# Tuning a minibinder against NADH-quinone oxidoreductase subunit F

The target, NADH-quinone oxidoreductase subunit F: MPYYKNHVFVCTNQRTDGRASCQDCGAQELRDHMKKRSKELGLLGKGEVRINSAGCLNRCDEGPVMVVYPQGTWYTFMDKEDIDEIVDEHLIKGNEVERLKLEND

The starting 88-residue binder: DFRREAARLEKIMRRQMKKQGGEVYEELKPIVEKMIERIMKKFEEADKEEGLSEKEKMRFARKERMAVQREYRLMVEALEEEKARLNQ

Predicted starting complex, target first:
Amino acid sequence: MPYYKNHVFVCTNQRTDGRASCQDCGAQELRDHMKKRSKELGLLGKGEVRINSAGCLNRCDEGPVMVVYPQGTWYTFMDKEDIDEIVDEHLIKGNEVERLKLEND
Amino acid sequence: DFRREAARLEKIMRRQMKKQGGEVYEELKPIVEKMIERIMKKFEEADKEEGLSEKEKMRFARKERMAVQREYRLMVEALEEEKARLNQ
Repeated sequence: MPYYKNHVFVCTNQRTDGRASCQDCGAQELRDHMKKRSKELGLLGKGEVRINSAGCLNRCDEGPVMVVYPQGTWYTFMDKEDIDEIVDEHLIKGNEVERLKLEND
Repeated sequence: DFRREAARLEKIMRRQMKKQGGEVYEELKPIVEKMIERIMKKFEEADKEEGLSEKEKMRFARKERMAVQREYRLMVEALEEEKARLNQ
């Protein structure tokens, strides 16, 4: 049984060599927003939801990306509205957000 | 859907540009408008492609938006470096 009901890893990697990075789209600011909204909704806590920054998750060309465990669901996102939908639908209701979901094939 | 993603990208790019102040904004505006025109045309052409599934169109959209966002970031950095150099 996983320790967190949902453990979110948000790529906030920034490259300086011209290659694509998730910070090209402001991923750190969006991750900070996700954490703030989740805190305001009472989701952050022991055994509940955890939202971490991560380095490159090797999917930056379809980025910005995050992955949510235990399901292993990958999302892309562009703005605060995308983040809010992931929080509201996935982290609260347990429903995957299909329009933002990345496929593994 | 694919058309919704294109409209959202345009809105996001205009918002990003407006967050820049003064002289940087003025230099960015004509360039970003050309970037938006170019990417919207690419999206329109991809939307008309009969051989692409919705999944393939969405993957195309994600890759193109990352490319244009990287281009925007590099352009802003170059403009800021040039301003710093000219002020020395």

The site mixes acidic target residues, including Asp24, Asp61, Glu62 and Asp79, with nonpolar surface at target Cys25 and Met78. The binder meets it with helices 1 and 3. Below, residues belong to the binder unless labelled as the target's. Nothing here is measured: structures and binding effects alike are computational predictions.

## Arginine 59 to asparagine, arginine 70 to valine, arginine 73 to lysine

On helix 3, Arg59 and Arg73 form salt bridges with target Glu62 and Asp24 respectively, while Arg70 hydrogen-bonds to the backbone of target Gly18.

This candidate is predicted to stick far worse than the starting design. Its placement is uncertain, but losing positive charge beside an acidic surface may contribute.

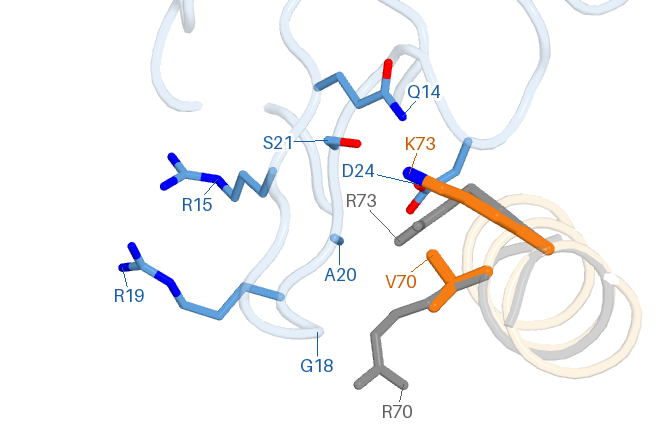
Arginine 70 to valine and arginine 73 to lysine near target Gly18 and Asp24, with old side chains gray, new ones orange and target residues blue. Only one of the repeated predictions is pictured each time, with dashes for its possible hydrogen bonds; only those that persist from model to model count as bonds in the text.

## Methionine 58 to alanine, arginine 62 to serine, methionine 66 to glutamine

Also on helix 3, Met58 has no lasting target contact, Arg62 pairs with target Glu62, and Met66 rests against target Cys25 and Gly63.

The computed outcome is negative for binding. No reliable arrangement emerges; lost charge pairing and nonpolar packing are both plausible causes.

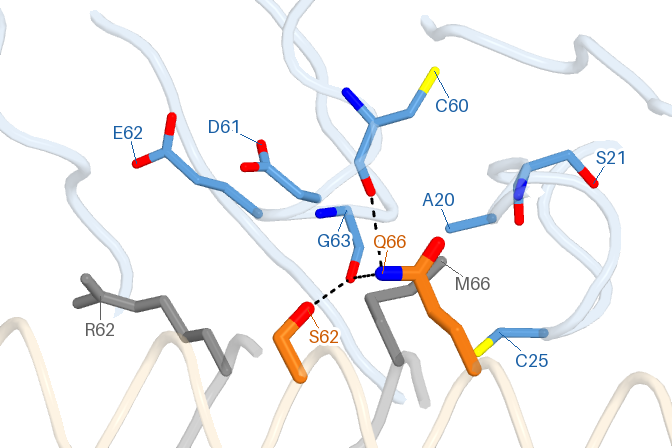
Methionine 66 to glutamine and arginine 62 to serine near target Cys25 and Glu62.

## Glutamine 69 to methionine, arginine 70 to alanine, glutamate 77 to glutamine

Further along helix 3, Gln69 touches target Cys25, Arg70 meets target Gly18 and Asp24, and Glu77 has no steady partner.

The predicted verdict is beneficial, making this the best design so far. Met69 lies against target Asp24 and Cys25, Ala70 meets target Ala20, and Gln77 grazes target Thr16. Arg73 gains hydrogen bonds to the backbone of target Arg15 and Arg19. The helix may fit this loop better, though no single mutation can take the credit.

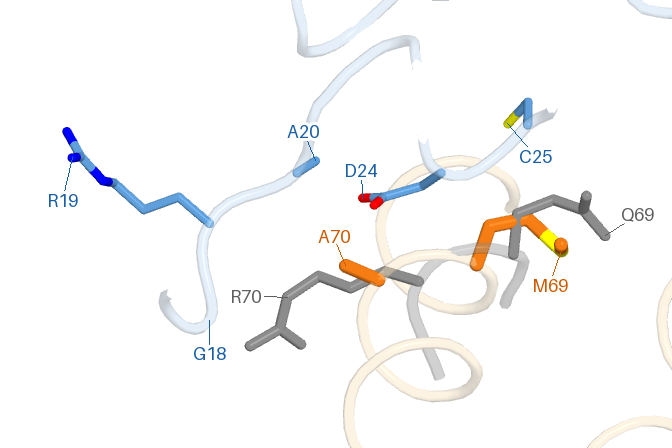
Arginine 70 to alanine and glutamine 69 to methionine near target Ala20, Asp24 and Cys25.

## Arginine 8 to glutamate, arginine 62 to valine, arginine 73 to histidine

Arg8, on helix 1, pairs with target Asp79 and Asp82. Arg62 pairs with target Glu62, and Arg73 holds target Asp24 and the nearby loop.

The binder bearing these mutations is expected to stick far worse than the best design so far. It cannot be placed confidently, perhaps because salt bridges disappear across the site.

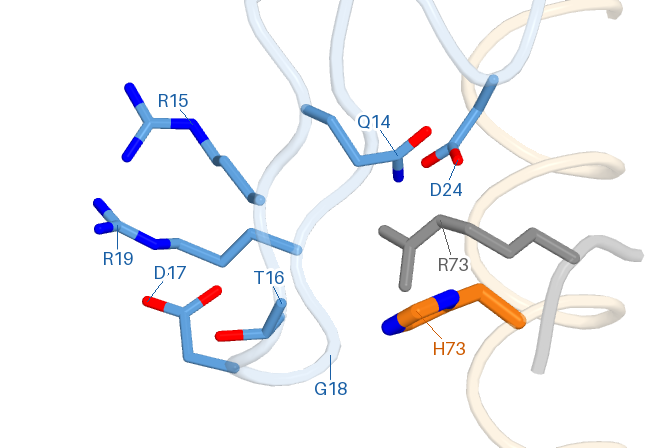
Arginine 73 to histidine near target Arg15, Asp17 and Asp24.

## Arginine 62 to lysine, alanine 70 to glutamine, arginine 73 to lysine

Ala70 touches target Ala20, between the arginines that engage target Glu62 and Asp24.

The computed outcome is strongly negative, with no dependable pose. Charge is preserved, so arginine's shape and hydrogen bonding may matter, or glutamine may crowd the loop.

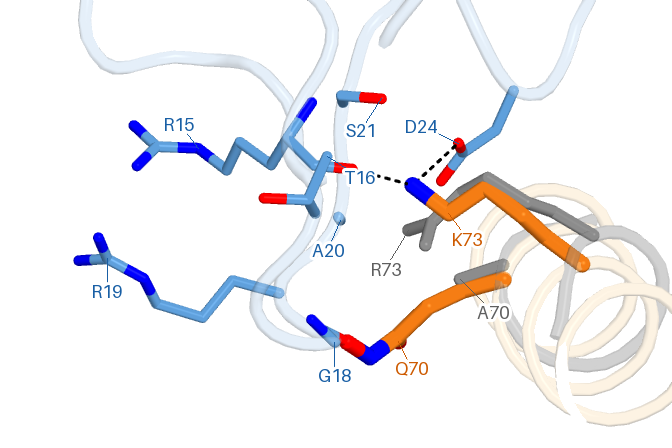
Arginine 73 to lysine and alanine 70 to glutamine near target Ala20 and Asp24.

## Arginine 62 to glutamate

Besides pairing with target Glu62, Arg62 lies against target Thr76 and Leu102.

The predicted verdict is severely detrimental, and here one mutation is responsible. The new contacts are unresolved, but attraction to target Glu62 probably becomes repulsion.

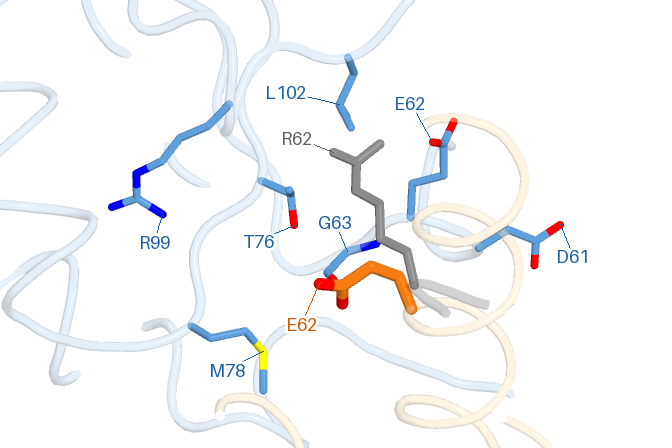
Arginine 62 to glutamate near target Glu62, Thr76 and Leu102.

## Isoleucine 12 to tyrosine, lysine 63 to histidine, methionine 69 to valine

Ile12, on helix 1, touches target Met78. Lys63 shares a backbone hydrogen bond with target Asp61, and Met69 covers target Asp24 and Cys25.

This candidate is modelled as sticking worse than the best design so far. Tyr12 reaches target Met78 and Asp79, His63 only brushes target Asp61, and Val69 keeps just target Cys25. Arg73's contacts also shift. A looser fit along helix 3 is one possible cause.

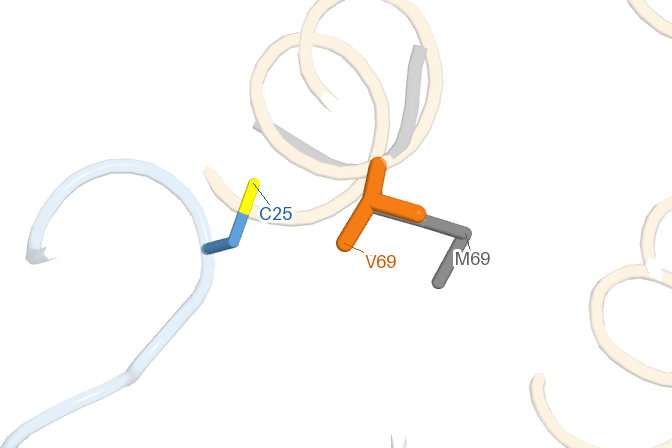
Methionine 69 to valine beside target Cys25.

## Arginine 62 to glutamate, arginine 65 to leucine, arginine 73 to asparagine

Arg65, on helix 3, hydrogen-bonds to target Thr76 and the backbone of target Gly63. The other arginines hold target Glu62 and Asp24.

The computed effect on binding is strongly negative, and no trustworthy pose results. Glutamate at position 62 is damaging alone, so this says little about the other mutations.

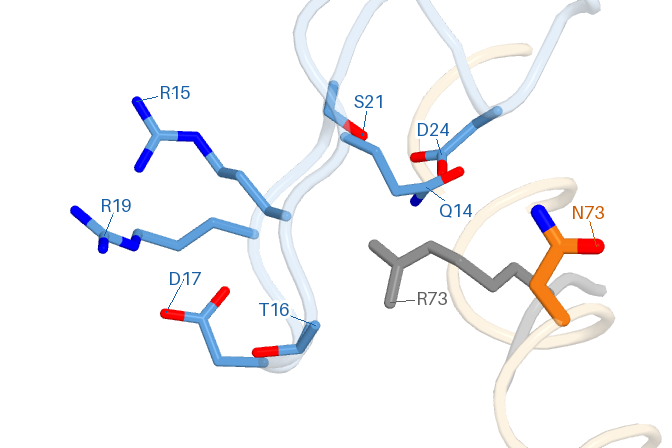
Arginine 73 to asparagine near target Arg15, Arg19 and Asp24.

## Glutamine 20 to arginine

Gln20, on helix 1, makes no consistent contact with the target.

The predicted verdict is highly beneficial, and this becomes the best design so far. Arg20 hydrogen-bonds to target Gln14 and the backbone of target Gln23, and rests against target Gln23 and Asp24. The longer side chain apparently reaches unused partners, and its charge may suit the nearby acid.

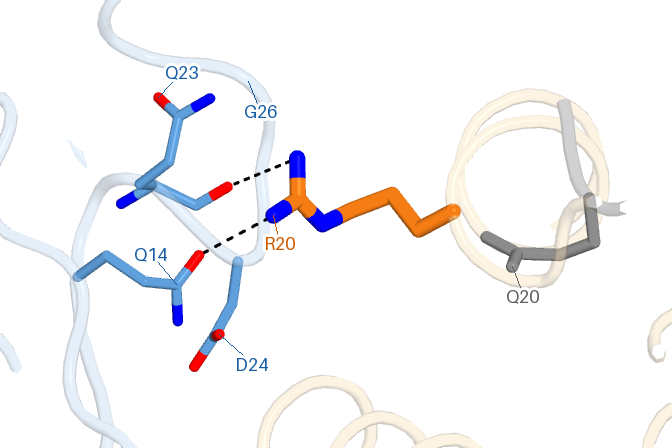
Glutamine 20 to arginine near target Gln14, Gln23 and Asp24.

## Lysine 34 to arginine

Lys34 sits on helix 2, without a regular target partner.

This candidate is predicted to stick about as well as the best design so far and is not kept. Arg34 also stays out of the interface, which probably explains the tie.

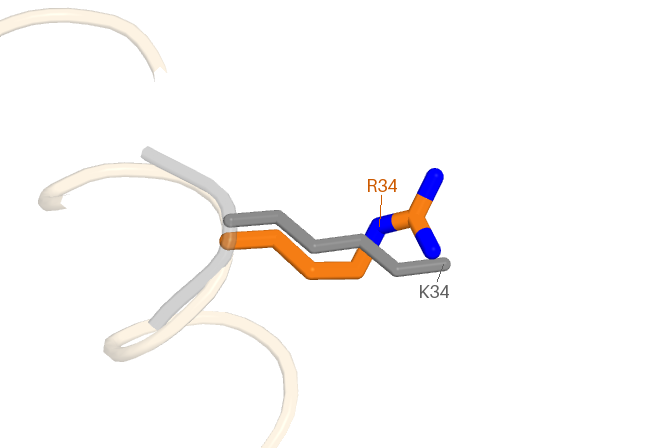
Lysine 34 to arginine, with no target residue close enough to draw.

## Lysine 19 to tyrosine, lysine 55 to arginine, arginine 73 to aspartate

Lys19 on helix 1 pairs with target Glu29, Lys55 on helix 3 with target Glu103, and Arg73 with target Asp24.

The computed outcome is strongly negative. The geometry is uncertain, but Asp73 could repel target Asp24, and Tyr19 cannot keep a salt bridge.

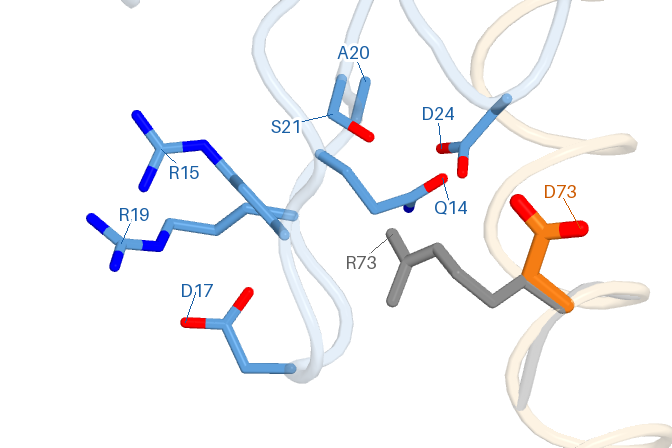
Arginine 73 to aspartate near target Asp17 and Asp24.

## Arginine 59 to glutamate, arginine 73 to glutamine, glutamine 77 to leucine

Arg59 pairs with target Glu62 and Asp105, Arg73 grips target Asp24 and the loop backbone, and Gln77 skims target Thr16.

The predicted verdict is severely detrimental, with no settled placement. Losing positive charge against the target's acids is a likely contributor.

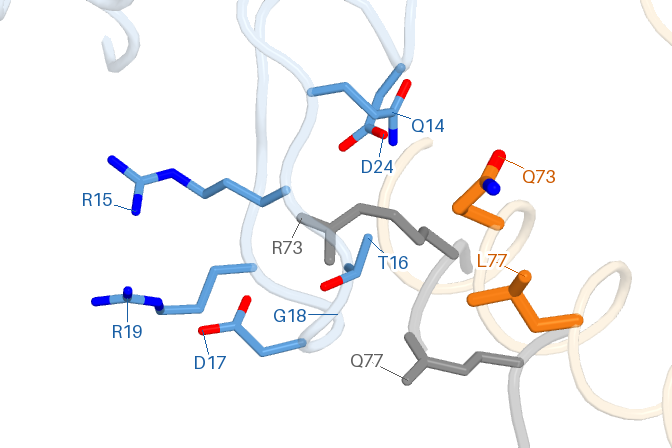
Arginine 73 to glutamine and glutamine 77 to leucine near target Thr16 and Asp24.

## Arginine 59 to lysine

This mutation keeps the charge that Arg59 presents to target Glu62 and Asp105.

The candidate is expected to stick about as well as the best design so far, which stays unchanged. Lys59 makes only glancing contact with target Glu62, suggesting that these salt bridges are dispensable, at least while the charge remains.

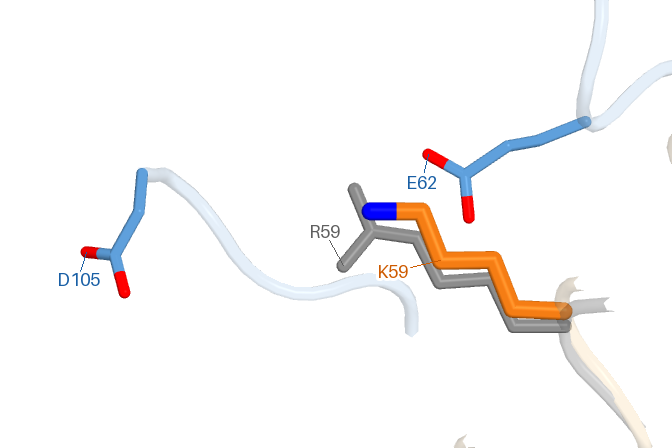
Arginine 59 to lysine near target Glu62 and Asp105.

## Isoleucine 12 to valine, valine 32 to alanine, phenylalanine 43 to leucine

Ile12 now touches target Met78 and Asp79. Val32 and Phe43, on helix 2, have no steady target contact.

The computed outcome is positive, and all three mutations carry forward. Val12 retains only target Met78, while Ala32 and Leu43 stay outside the interface. The contacts do not explain the gain.

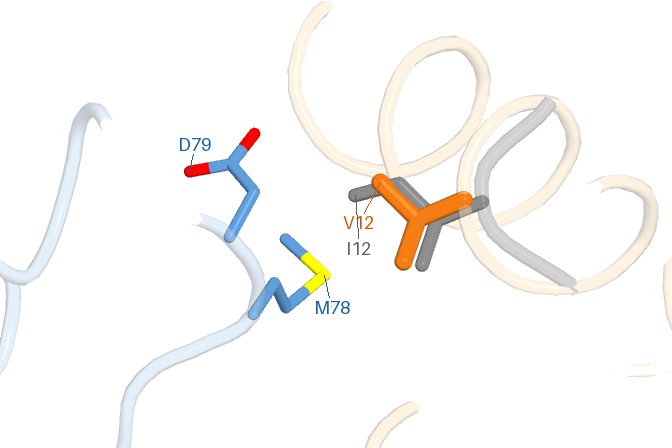
Isoleucine 12 to valine near target Met78 and Asp79.

## Leucine 74 to asparagine

Leu74, on helix 3, rests against target Asp17 and Gly18.

The predicted verdict is detrimental. Asn74 hydrogen-bonds to the backbone of target Gly18, but Arg73 loses its bonds to target Arg15 and Asp17. The new bond apparently cannot repay these losses and the missing leucine packing.

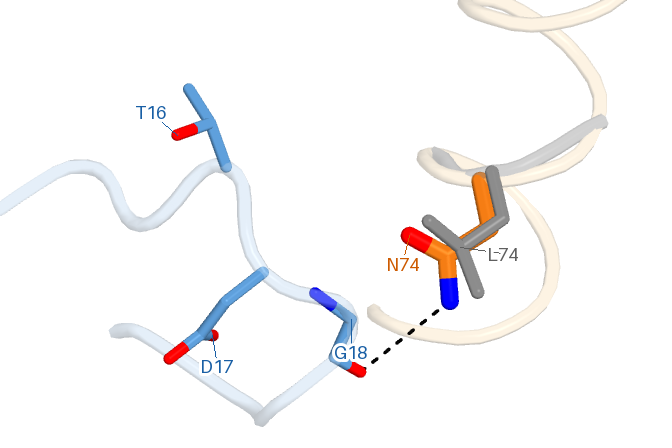
Leucine 74 to asparagine near target Asp17 and Gly18.

## Leucine 74 to arginine

Here a long, charged side chain replaces the leucine lying on target Asp17 and Gly18.

This candidate is predicted to stick worse than the best design so far. Arg74 touches target Gly18 and bonds to its backbone, but leaves target Asp17 uncovered. Both replacements suggest that leucine's fit is worth more here than a hydrogen bond.

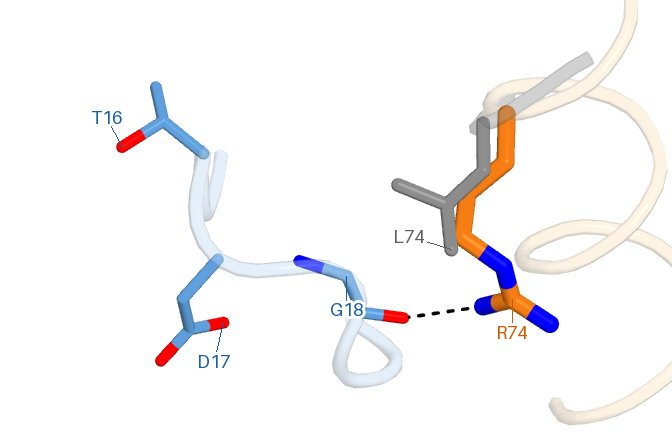
Leucine 74 to arginine near target Asp17 and Gly18.

## The final design and what the target wants

The best design overall: DFRREAARLEKVMRRQMKKRGGEVYEELKPIAEKMIERIMKKLEEADKEEGLSEKEKMRFARKERMAVMAEYRLMVQALEEEKARLNQ

It carries Val12, Arg20, Ala32, Leu43, Met69, Ala70 and Gln77. Its interface is confidently modelled, and its predicted binding is far better than the starting design's.

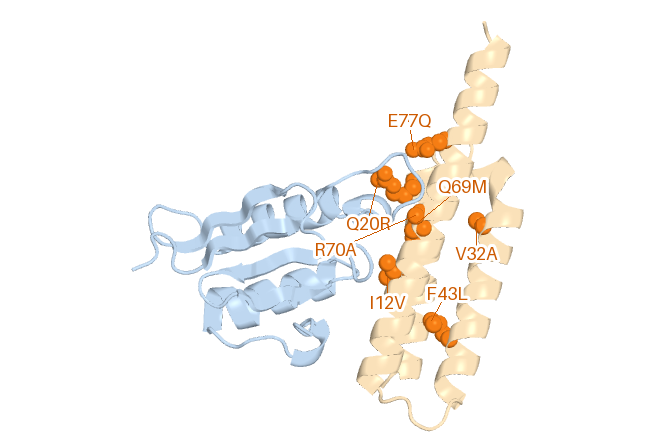
The final complex, with the target pale blue, the binder pale orange and side chains that differ from the start as orange spheres.

The predictions favor arginines that engage the target's acids and exposed backbone. Single mutations support Arg62, beside target Glu62, and Arg20, beside target Gln14 and Gln23. Arg73 also looks central: every candidate replacing it fares far worse, although it is never changed alone. Arg8, Lys55, Lys63 and Arg65 add polar contacts whose individual worth is untested, and position 59 accepts arginine or lysine.

The predictions also favor nonpolar packing, most clearly Leu74 against target Asp17 and Gly18. Support for Met66 and Met69 over target Cys25, and for a compact residue at position 12 beside target Met78, comes only from combined mutations. They argue against placing acids opposite the target's acids, replacing Arg62 or Arg73, and trading Leu74 for a polar side chain.